The target is an HTH cro/C1-type domain-containing protein from Thermoplasmata, and the sequence shown may be just one domain of it. Its binding site is mostly helical, with a few loop residues alongside.

Target sequence: MTFKTPCEKIVWNLLPAIRRELAISLINKQKLSQKEVAEKLGISEAAVSRYINGKRGGLGILKNEKVKNQIDKSAKKIINGNEEIVIKETCQVCKLLQTNEILIDIA

The binder is a nanobody, which starts as: QVQLQESGGGLVQAGGSLRLSCAASGNTRSIGASGWYRQAPGKEREFVAGIVPGLTLYADSVKGRFTISRDNAKNTVYLQMNSLKPEDTAVYYCAAMDLRTEERYWGQGTQVTVSS

A model of the two together, with the target as the first chain:
């Protein structure tokens, strides 16, 4: 479906963008393999590869230091947690954006 | 698999209110984003409102009149529609996205008709 407005793009792309940044942090900072990230996030290795290779910068959410720090903190929690932790941490990053009124730059 | 069912549509006079409900059933634990679309006769389906954790978003044409909300215990998303206008007449569709698979699901729609 083609998105016509910034609001529509945000609704359907924000959580995937957060998940992509979590995946990148898991690989780059926590040194997990793409297979391990796929298992932790409950997605295919092909989906992980697309996250890693398909886009630089994402929605611009990493330009904010609080968001960068939360992404890395959440990735650490995901290593030691289960599927419910992945959902919880993704939602926590989403709420952080709202609480700090961070402008979401849609690529 | 997720199934979405809208309810609450009907006929209302201009200036009136309606509340739409979108009940989700099936594997709903990882639904992370939800929204409402509408389609008037002869027009393309258009975004109305969306909700993700901590954030609600609205089309300009409904901002200030419509409110989206979610009751996680009931797996239900609502659209409170106030100050309705004839141009709000459309079939309203609920949409939801599974966070894990990024698959988007759609309801079958509920008719809203606003008379002068």
């Amino acid at each position: 479906m083609t998105f016509k407005t910034p609001c529509e793009k945000i609704v359907w792309n924000l959580l995937p963008a957060i998940r992509r940044e979590l995946a990148i942090s898991l690989i780059n900072k926590q040194k997990l393999s793409q297979k391990e990230v796929a298992e932790k996030l409950g997605i295919s290795e092909a989906a992980v590869s697309r996250y890693i290779n398909g886009k630089r910068g994402g929605l611009g959410i990493l330009k904010n230091e609080k968001v960068k720090n939360q992404i890395d903190k959440s990735a650490k929690k995901i290593i030691n947690g289960n599927e419910e932790i992945v959902i919880k941490e993704t939602c926590q990053v989403c709420k952080l954006l709202q609480t700090n009124e961070i402008l979401i730059d849609i690529a | 698999q997720v199934q979405l069912q809208e309810s609450g549509g009907g006929l209302v006079q201009a200036g009136g209110s309606l509340r739409l409900s979108c009940a989700a059933s099936g594997n709903t634990r990882s639904i992370g984003a939800s929204g409402w679309y509408r389609q008037a006769p002869g027009k393309e389906r258009e975004f109305v409102a969306g909700i993700v954790p901590g954030l609600t978003l609205y089309a300009d044409s409904v901002k200030g009149r419509f409110t989206i909300s979610r009751d996680n215990a009931k797996n239900t998303v609502y659209l409170q529609m106030n100050s309705l206008k004839p141009e709000d007449t459309a079939v309203y569709y609920c949409a939801a996205m599974d966070l894990r698979t990024e698959e988007r699901y759609w309801g079958q729609g509920t008719q809203v008709t606003v008379s002068s």

Numbering runs sequentially along each chain, without an antibody scheme. All structures and outcomes here come from computer predictions judged at the interface, and none is measured. Each candidate is made from, and compared with, the best design so far, called the reference. Swaps are always in the binder.

What happens with tyrosine in place of Gly35 in CDR1 and isoleucine in place of Ala96 in CDR3, two small residues that only graze the target's Trp12?

The candidate ranks far lower, and no reliable complex is predicted. There may be too little room beside Trp12 for the added bulk, though either swap could be responsible.

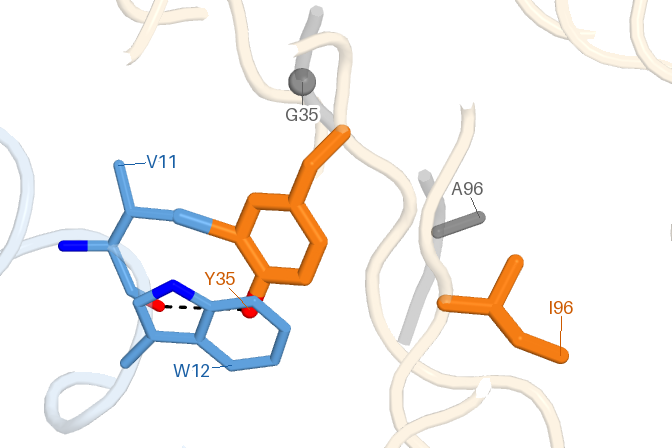
Tyrosine for Gly35 and isoleucine for Ala96 near Val11 and Trp12, with old side chains gray, new ones orange and target residues blue. Dashes in these pictures mark polar contacts in a single prediction; the text counts only contacts that most of the models share.

Binder Ala33 rests on the target's Trp12, while Leu99 in CDR3 lies against its Leu15, Arg19, Ile87 and Thr90. How do threonine in place of Ala33 and phenylalanine in place of Leu99 fare?

Predicted binding is weaker. Thr33 adds contact with the target's Val11, but binder Val52 loses it. Phe99 reaches the target's Val86 and stops packing against Arg19 and Thr90, so a flat ring may suit this spot less well.

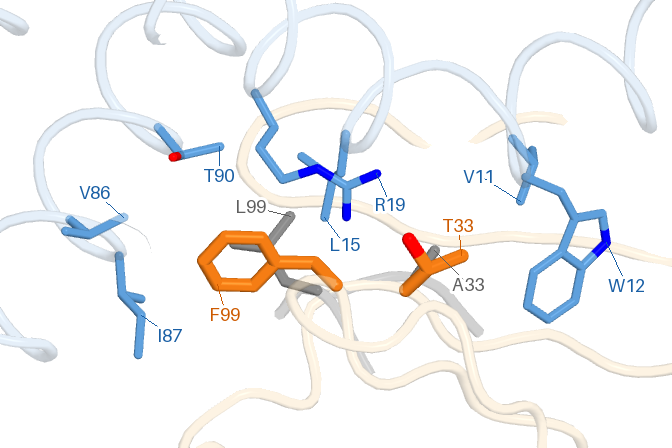
Phenylalanine for Leu99 and threonine for Ala33, with the target's Val11, Trp12, Leu15, Arg19, Val86, Ile87 and Thr90.

What about phenylalanine in place of both Ala33 and Gly35, which respectively press on and brush the target's Trp12?

This pair underperforms badly in silico, leaving the binding pose uncertain. The rings probably crowd the tryptophan.

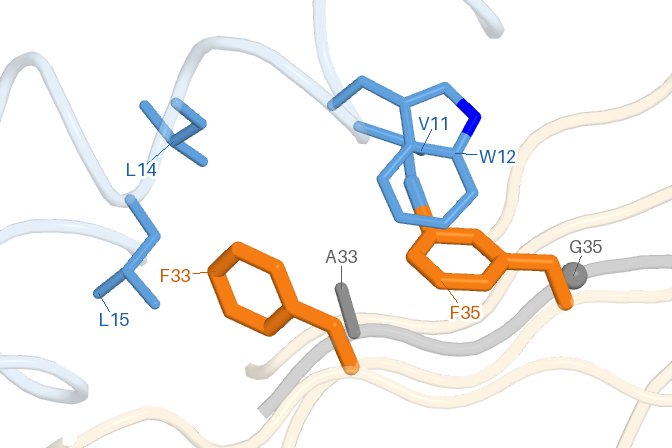
Phenylalanine for Ala33 and Gly35, by the target's Val11, Trp12, Leu14 and Leu15.

Binder Ser34 skims the target's Val11 and Trp12, and Leu57 in CDR2 covers its Cys7, Ile10 and Val11. What does threonine in place of each do?

The candidate ranks lower. Thr34 stays peripheral, while Thr57 keeps only Cys7. Binder Leu55 picks up the target's Ile10 and Leu103, but Val52 and Pro53 both leave its Cys94. A short, polar side chain at 57 likely covers this hydrophobic patch poorly.

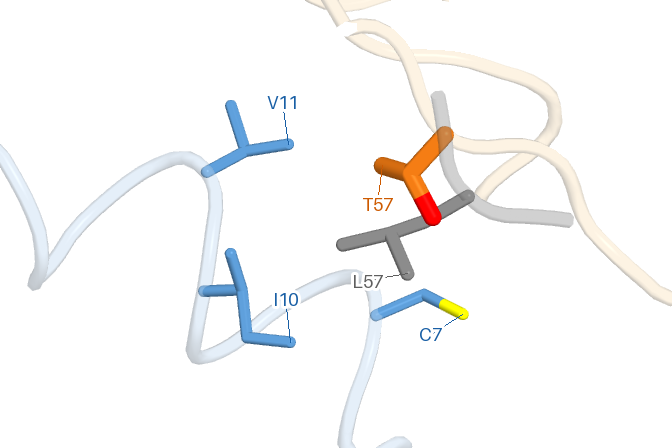
Threonine for Leu57, facing the target's Cys7, Ile10 and Val11.

In CDR2, Gly50 just meets the target's Val11, and Gly54 makes a backbone hydrogen bond with its Gln98. What follows from leucine in place of Gly50 and threonine in place of Gly54?

It ranks far below the reference, with no trustworthy pose. Glycine fits tight spaces and unusual backbone angles, and either swap might give up that advantage.

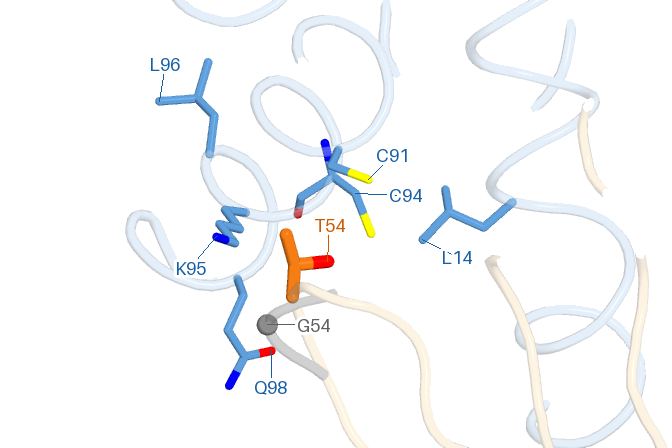
Threonine for Gly54, laid onto the earlier design's pose near the target's Cys91, Cys94, Lys95 and Gln98.

How does the binder respond to isoleucine in place of Gly50, at the edge of the target's Val11, and methionine in place of Tyr58, which grazes its Cys7?

Predicted binding is much weaker, and the model cannot place the binder with confidence. Both candidates that enlarge Gly50 have now done this, suggesting limited room there.

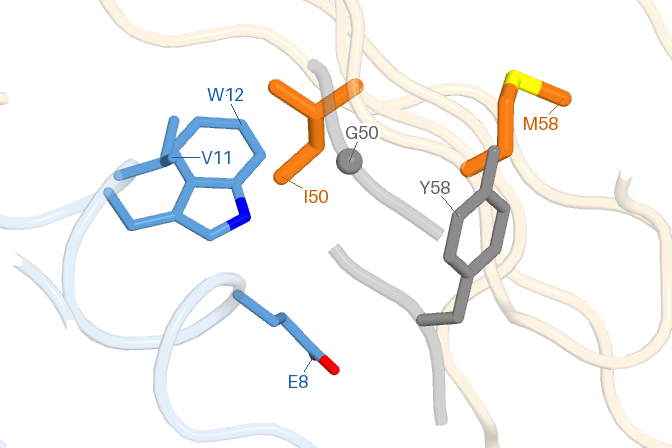
Isoleucine for Gly50 and methionine for Tyr58, with the target's Glu8, Val11 and Trp12.

What comes of asparagine in place of Ser34, lightly touching the target's Val11 and Trp12, and histidine in place of Leu57, seated on its Cys7, Ile10 and Val11?

The ranking drops sharply and no dependable complex emerges. Like threonine, histidine brings polarity to a hydrophobic patch, a plausible cost, although Asn34 may contribute.

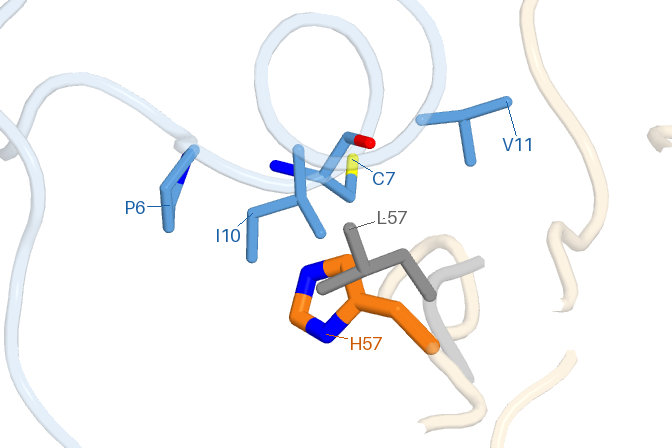
Histidine for Leu57, beside the target's Pro6, Cys7, Ile10 and Val11.

Binder Arg100 in CDR3 hydrogen-bonds with the target's Arg19 and Gly42 and forms a salt bridge with its Glu83. How does lysine in place of Arg100 fare, along with phenylalanine in place of Leu57 over the target's Cys7, Ile10 and Val11?

This candidate outperforms the reference in silico and replaces it. Phe57 covers the same patch with a broader nonpolar face. Lys100 lacks arginine's hydrogen bonds in this model, but keeps the salt bridge and packs against Gly42 and Glu83. Fuller hydrophobic coverage with the charge preserved may explain the gain, though neither swap is isolated.

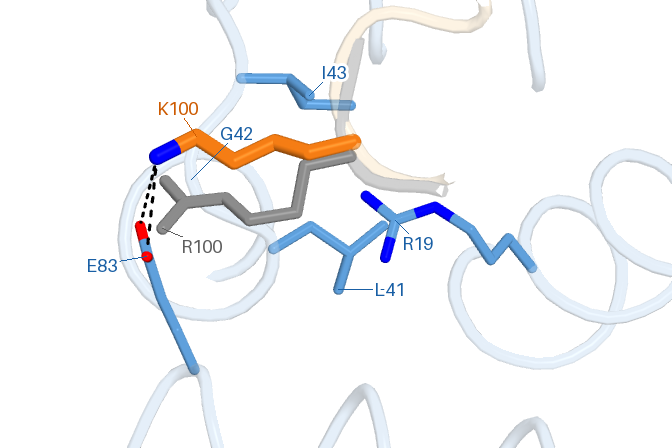
Lysine for Arg100, among the target's Arg19, Leu41, Gly42, Ile43 and Glu83.

Gly32 in CDR1 hardly reaches the target's Leu15, and Met97 in CDR3 lies on its Trp12 and Pro16. What is the effect of methionine in place of Gly32 and glutamine in place of Met97?

Predicted binding is stronger, and both swaps join the reference. Met32 extends to the target's Ile87 and Cys91. Gln97 gives up Pro16 but stays on Trp12 and hydrogen-bonds to its backbone. The new nonpolar contact, the satisfied amide or both could account for this.

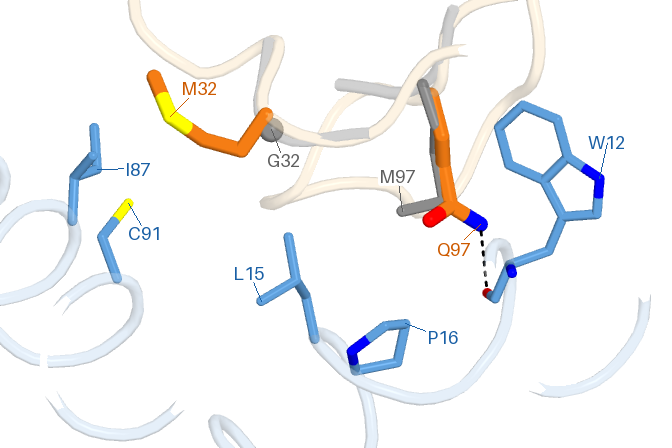
Glutamine for Met97 and methionine for Gly32, with the target's Trp12, Leu15, Pro16, Ile87 and Cys91.

What happens with histidine in place of Gly54, whose backbone bonds with the target's Gln98, and isoleucine in place of Leu99, which contacts its Leu15, Arg19, Ile87 and Thr90?

The pair ranks higher and is carried forward. His54 retains the backbone bond and lays its ring against the target's Cys94, Lys95 and Gln98, so this position can accept a side chain. Ile99 holds Leu15 and Arg19, including a backbone hydrogen bond to the latter, but releases the others. Neighboring contacts shift too, with binder Met32 leaving Cys91. The histidine's added packing is a likely contributor.

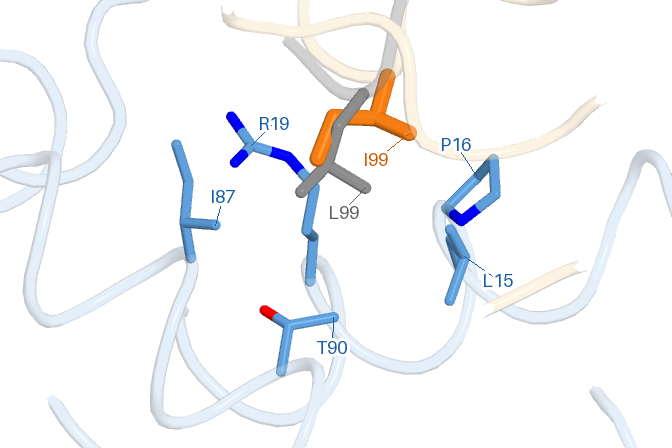
Isoleucine for Leu99, near the target's Leu15, Pro16, Arg19, Ile87 and Thr90.

In this reference, binder Phe57 touches the target's Ile104 as well as Cys7, Ile10 and Val11, while Ile51 only brushes Val11. What does leucine in place of both do?

It underperforms in silico. Leu51 remains marginal, Leu57 falls short of Ile104, and binder Leu55 loses the target's Leu97. The ring's longer reach appears to matter.

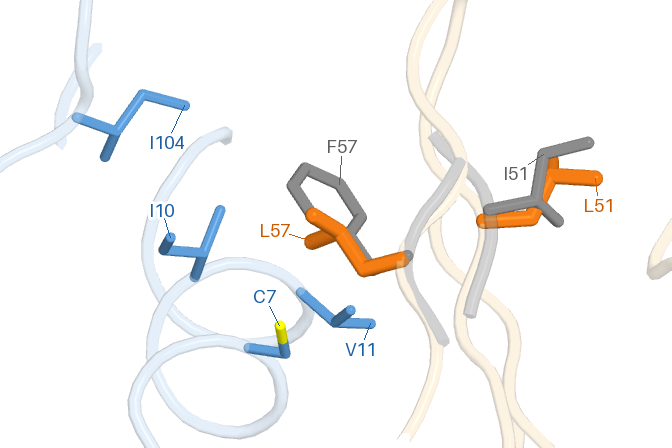
Leucine for Phe57 and Ile51, with the target's Cys7, Ile10, Val11 and Ile104.

How does a candidate fare with leucine in place of Gly35, bordering the target's Trp12, and glycine in place of His54, which lies along its Cys94, Lys95 and Gln98?

It ranks lower. Leu35 packs against the target's Val11 and Trp12, but binder Ala33 and Tyr37 stop packing on that tryptophan. Gly54 loses the ring's contacts and the bond to Gln98, although neighbors recover some packing nearby. Leucine seems to displace existing contacts, and removing histidine may add to the cost.

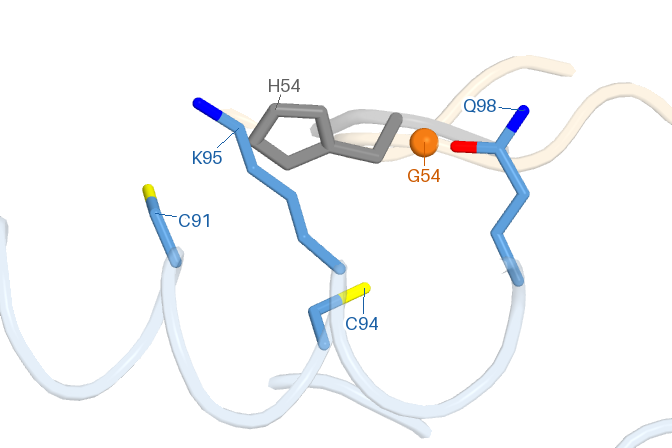
Glycine for His54, opposite the target's Cys91, Cys94, Lys95 and Gln98.

Binder Ser34 skims the target's Val11 and Trp12, and Gly35 skims Trp12. What results from glycine in place of Ser34 and lysine in place of Gly35?

Predicted binding weakens. Gly34 hardly touches the target, whereas Lys35 packs against Val11 and Trp12 and hydrogen-bonds to the backbone of Glu8. Binder Tyr37, however, loses both its packing and its hydrogen bond with Trp12. Again, a side chain at 35 appears to compete with this framework tyrosine.

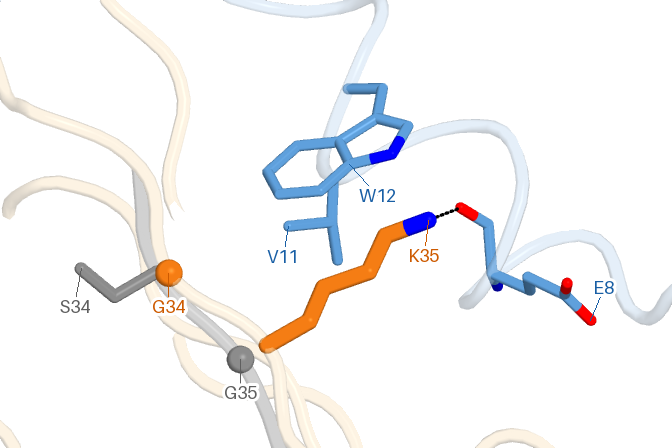
Lysine for Gly35 and glycine for Ser34, by the target's Glu8, Val11 and Trp12.

What about arginine in place of Gly50, next to the target's Val11, and tryptophan in place of Phe57, which spans its Cys7, Ile10, Val11 and Ile104?

The candidate falls far below the reference, without a credible pose. Every enlargement of Gly50 has ended this way, so crowding there is a likely cause, and tryptophan at 57 cannot be judged separately.

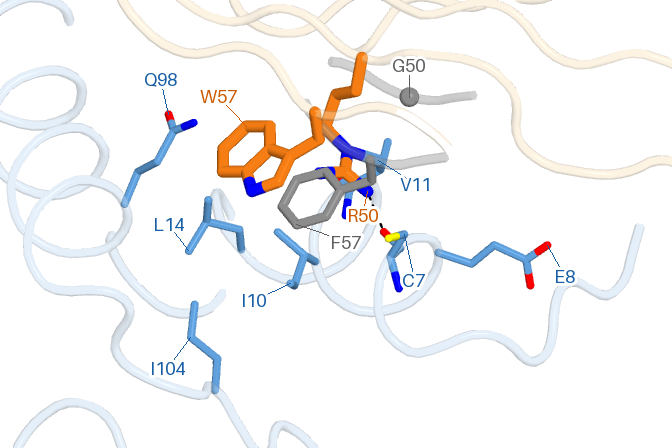
Tryptophan for Phe57 and arginine for Gly50, with target residues including Cys7, Ile10, Val11 and Ile104.

Binder Met32 rests on the target's Ile87, and Phe57 on the patch from Cys7 across to Ile104. How do asparagine in place of Met32 and leucine in place of Phe57 compare?

Predicted binding is far weaker. Asn32 only grazes the target's Leu15 and Ile87, and binder Ile99 loses its backbone bond to Arg19. The contacts with the target's Ile104 and Leu97 disappear again. This drop exceeds the earlier one involving Leu57, suggesting that a long nonpolar side chain at 32 matters too.

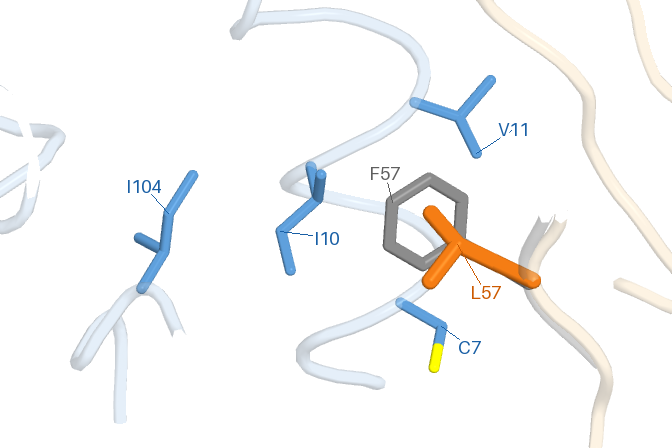
Leucine for Phe57, against the target's Cys7, Ile10, Val11 and Ile104.

What happens with asparagine in place of Ser30, a CDR1 residue with no steady target contact, and methionine in place of Tyr58, at the fringe of the target's Cys7?

The ranking is essentially unchanged, and the reference stays. Asn30 brushes the target's Ile87 and Met58 its Cys7, while binder Val52 slips off Val11. Both positions seem peripheral, which points to Ile50 as the trouble in the earlier candidate carrying Met58.

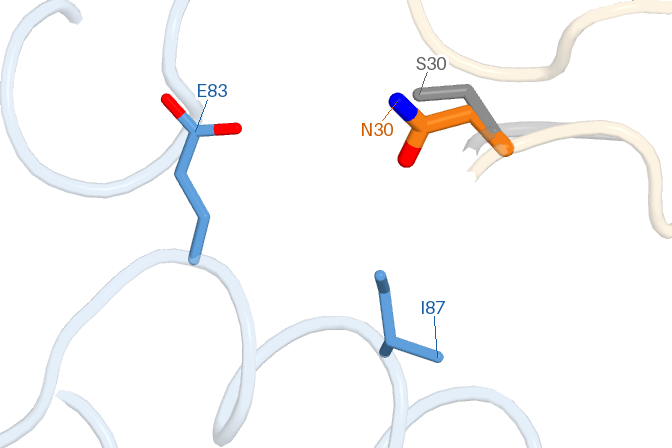
Asparagine for Ser30, near the target's Glu83 and Ile87.

Binder His54 lies on the target's Cys94, Lys95 and Gln98, and Phe57 on its Cys7, Ile10, Val11 and Ile104. What follows from glycine in place of His54 and leucine in place of Phe57?

Restoring these starting residues underperforms in silico. Gly54 merely skims Lys95 and Gln98, Leu57 misses Ile104, and binder Leu55 again leaves the target's Leu97. Binder Val52 regains Cys94, apparently too little to make up for the rings.

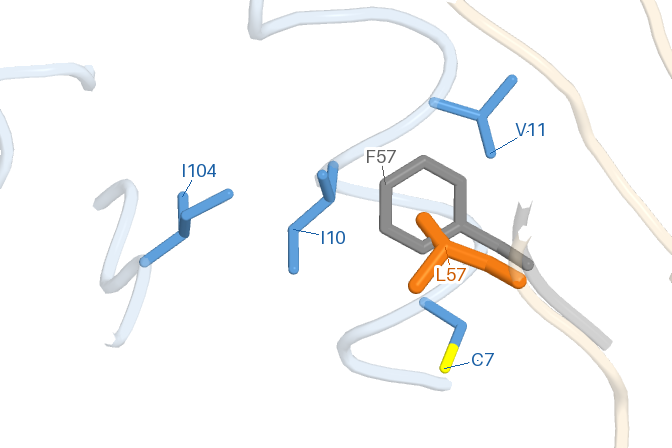
Leucine for Phe57, shown with the target's Cys7, Ile10, Val11 and Ile104.

The best design overall carries Met32, His54, Phe57, Gln97, Ile99 and Lys100. It ranks far higher than the start, and its interface is predicted with confidence.

Final sequence: QVQLQESGGGLVQAGGSLRLSCAASGNTRSIMASGWYRQAPGKEREFVAGIVPHLTFYADSVKGRFTISRDNAKNTVYLQMNSLKPEDTAVYYCAAQDIKTEERYWGQGTQVTVSS

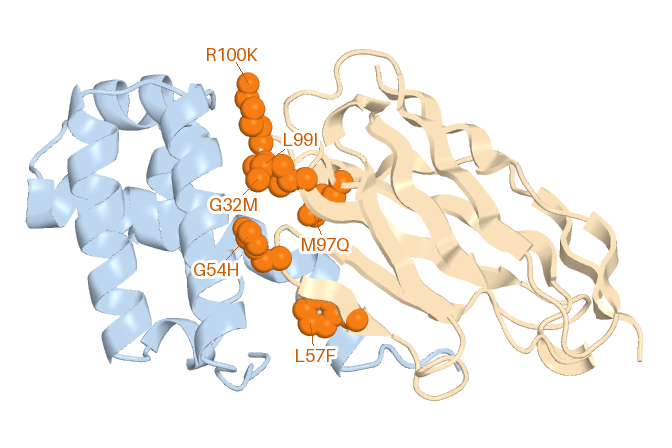
The whole final complex, with the target pale blue, the binder pale orange and side chains that differ from the start as orange spheres.

The predictions favor a binder that closely surrounds the target's Val11 and Trp12. Framework Tyr37 hydrogen-bonds to the target's Glu8 and Trp12, Phe47 covers its Cys7, Glu8 and Val11, and binder Ala33, Ala95, Gln97 and Arg104 pack around the tryptophan, with Gln97 bonding to its backbone.

Farther out, they favor phenylalanine at binder position 57 for the hydrophobic patch reaching the target's Ile104, and histidine at 54 along its Cys94, Lys95 and Gln98. They also favor a long nonpolar side chain at 32 for the target's Ile87, a branched aliphatic one at 99 for its Leu15 and Arg19, and a positive charge at 100 for its Glu83.

Since swaps always come in pairs, each individual preference is an inference. The clearest things to avoid are any enlargement of binder Gly35 or Gly50, polar or smaller residues at 57, and a short polar residue at 32.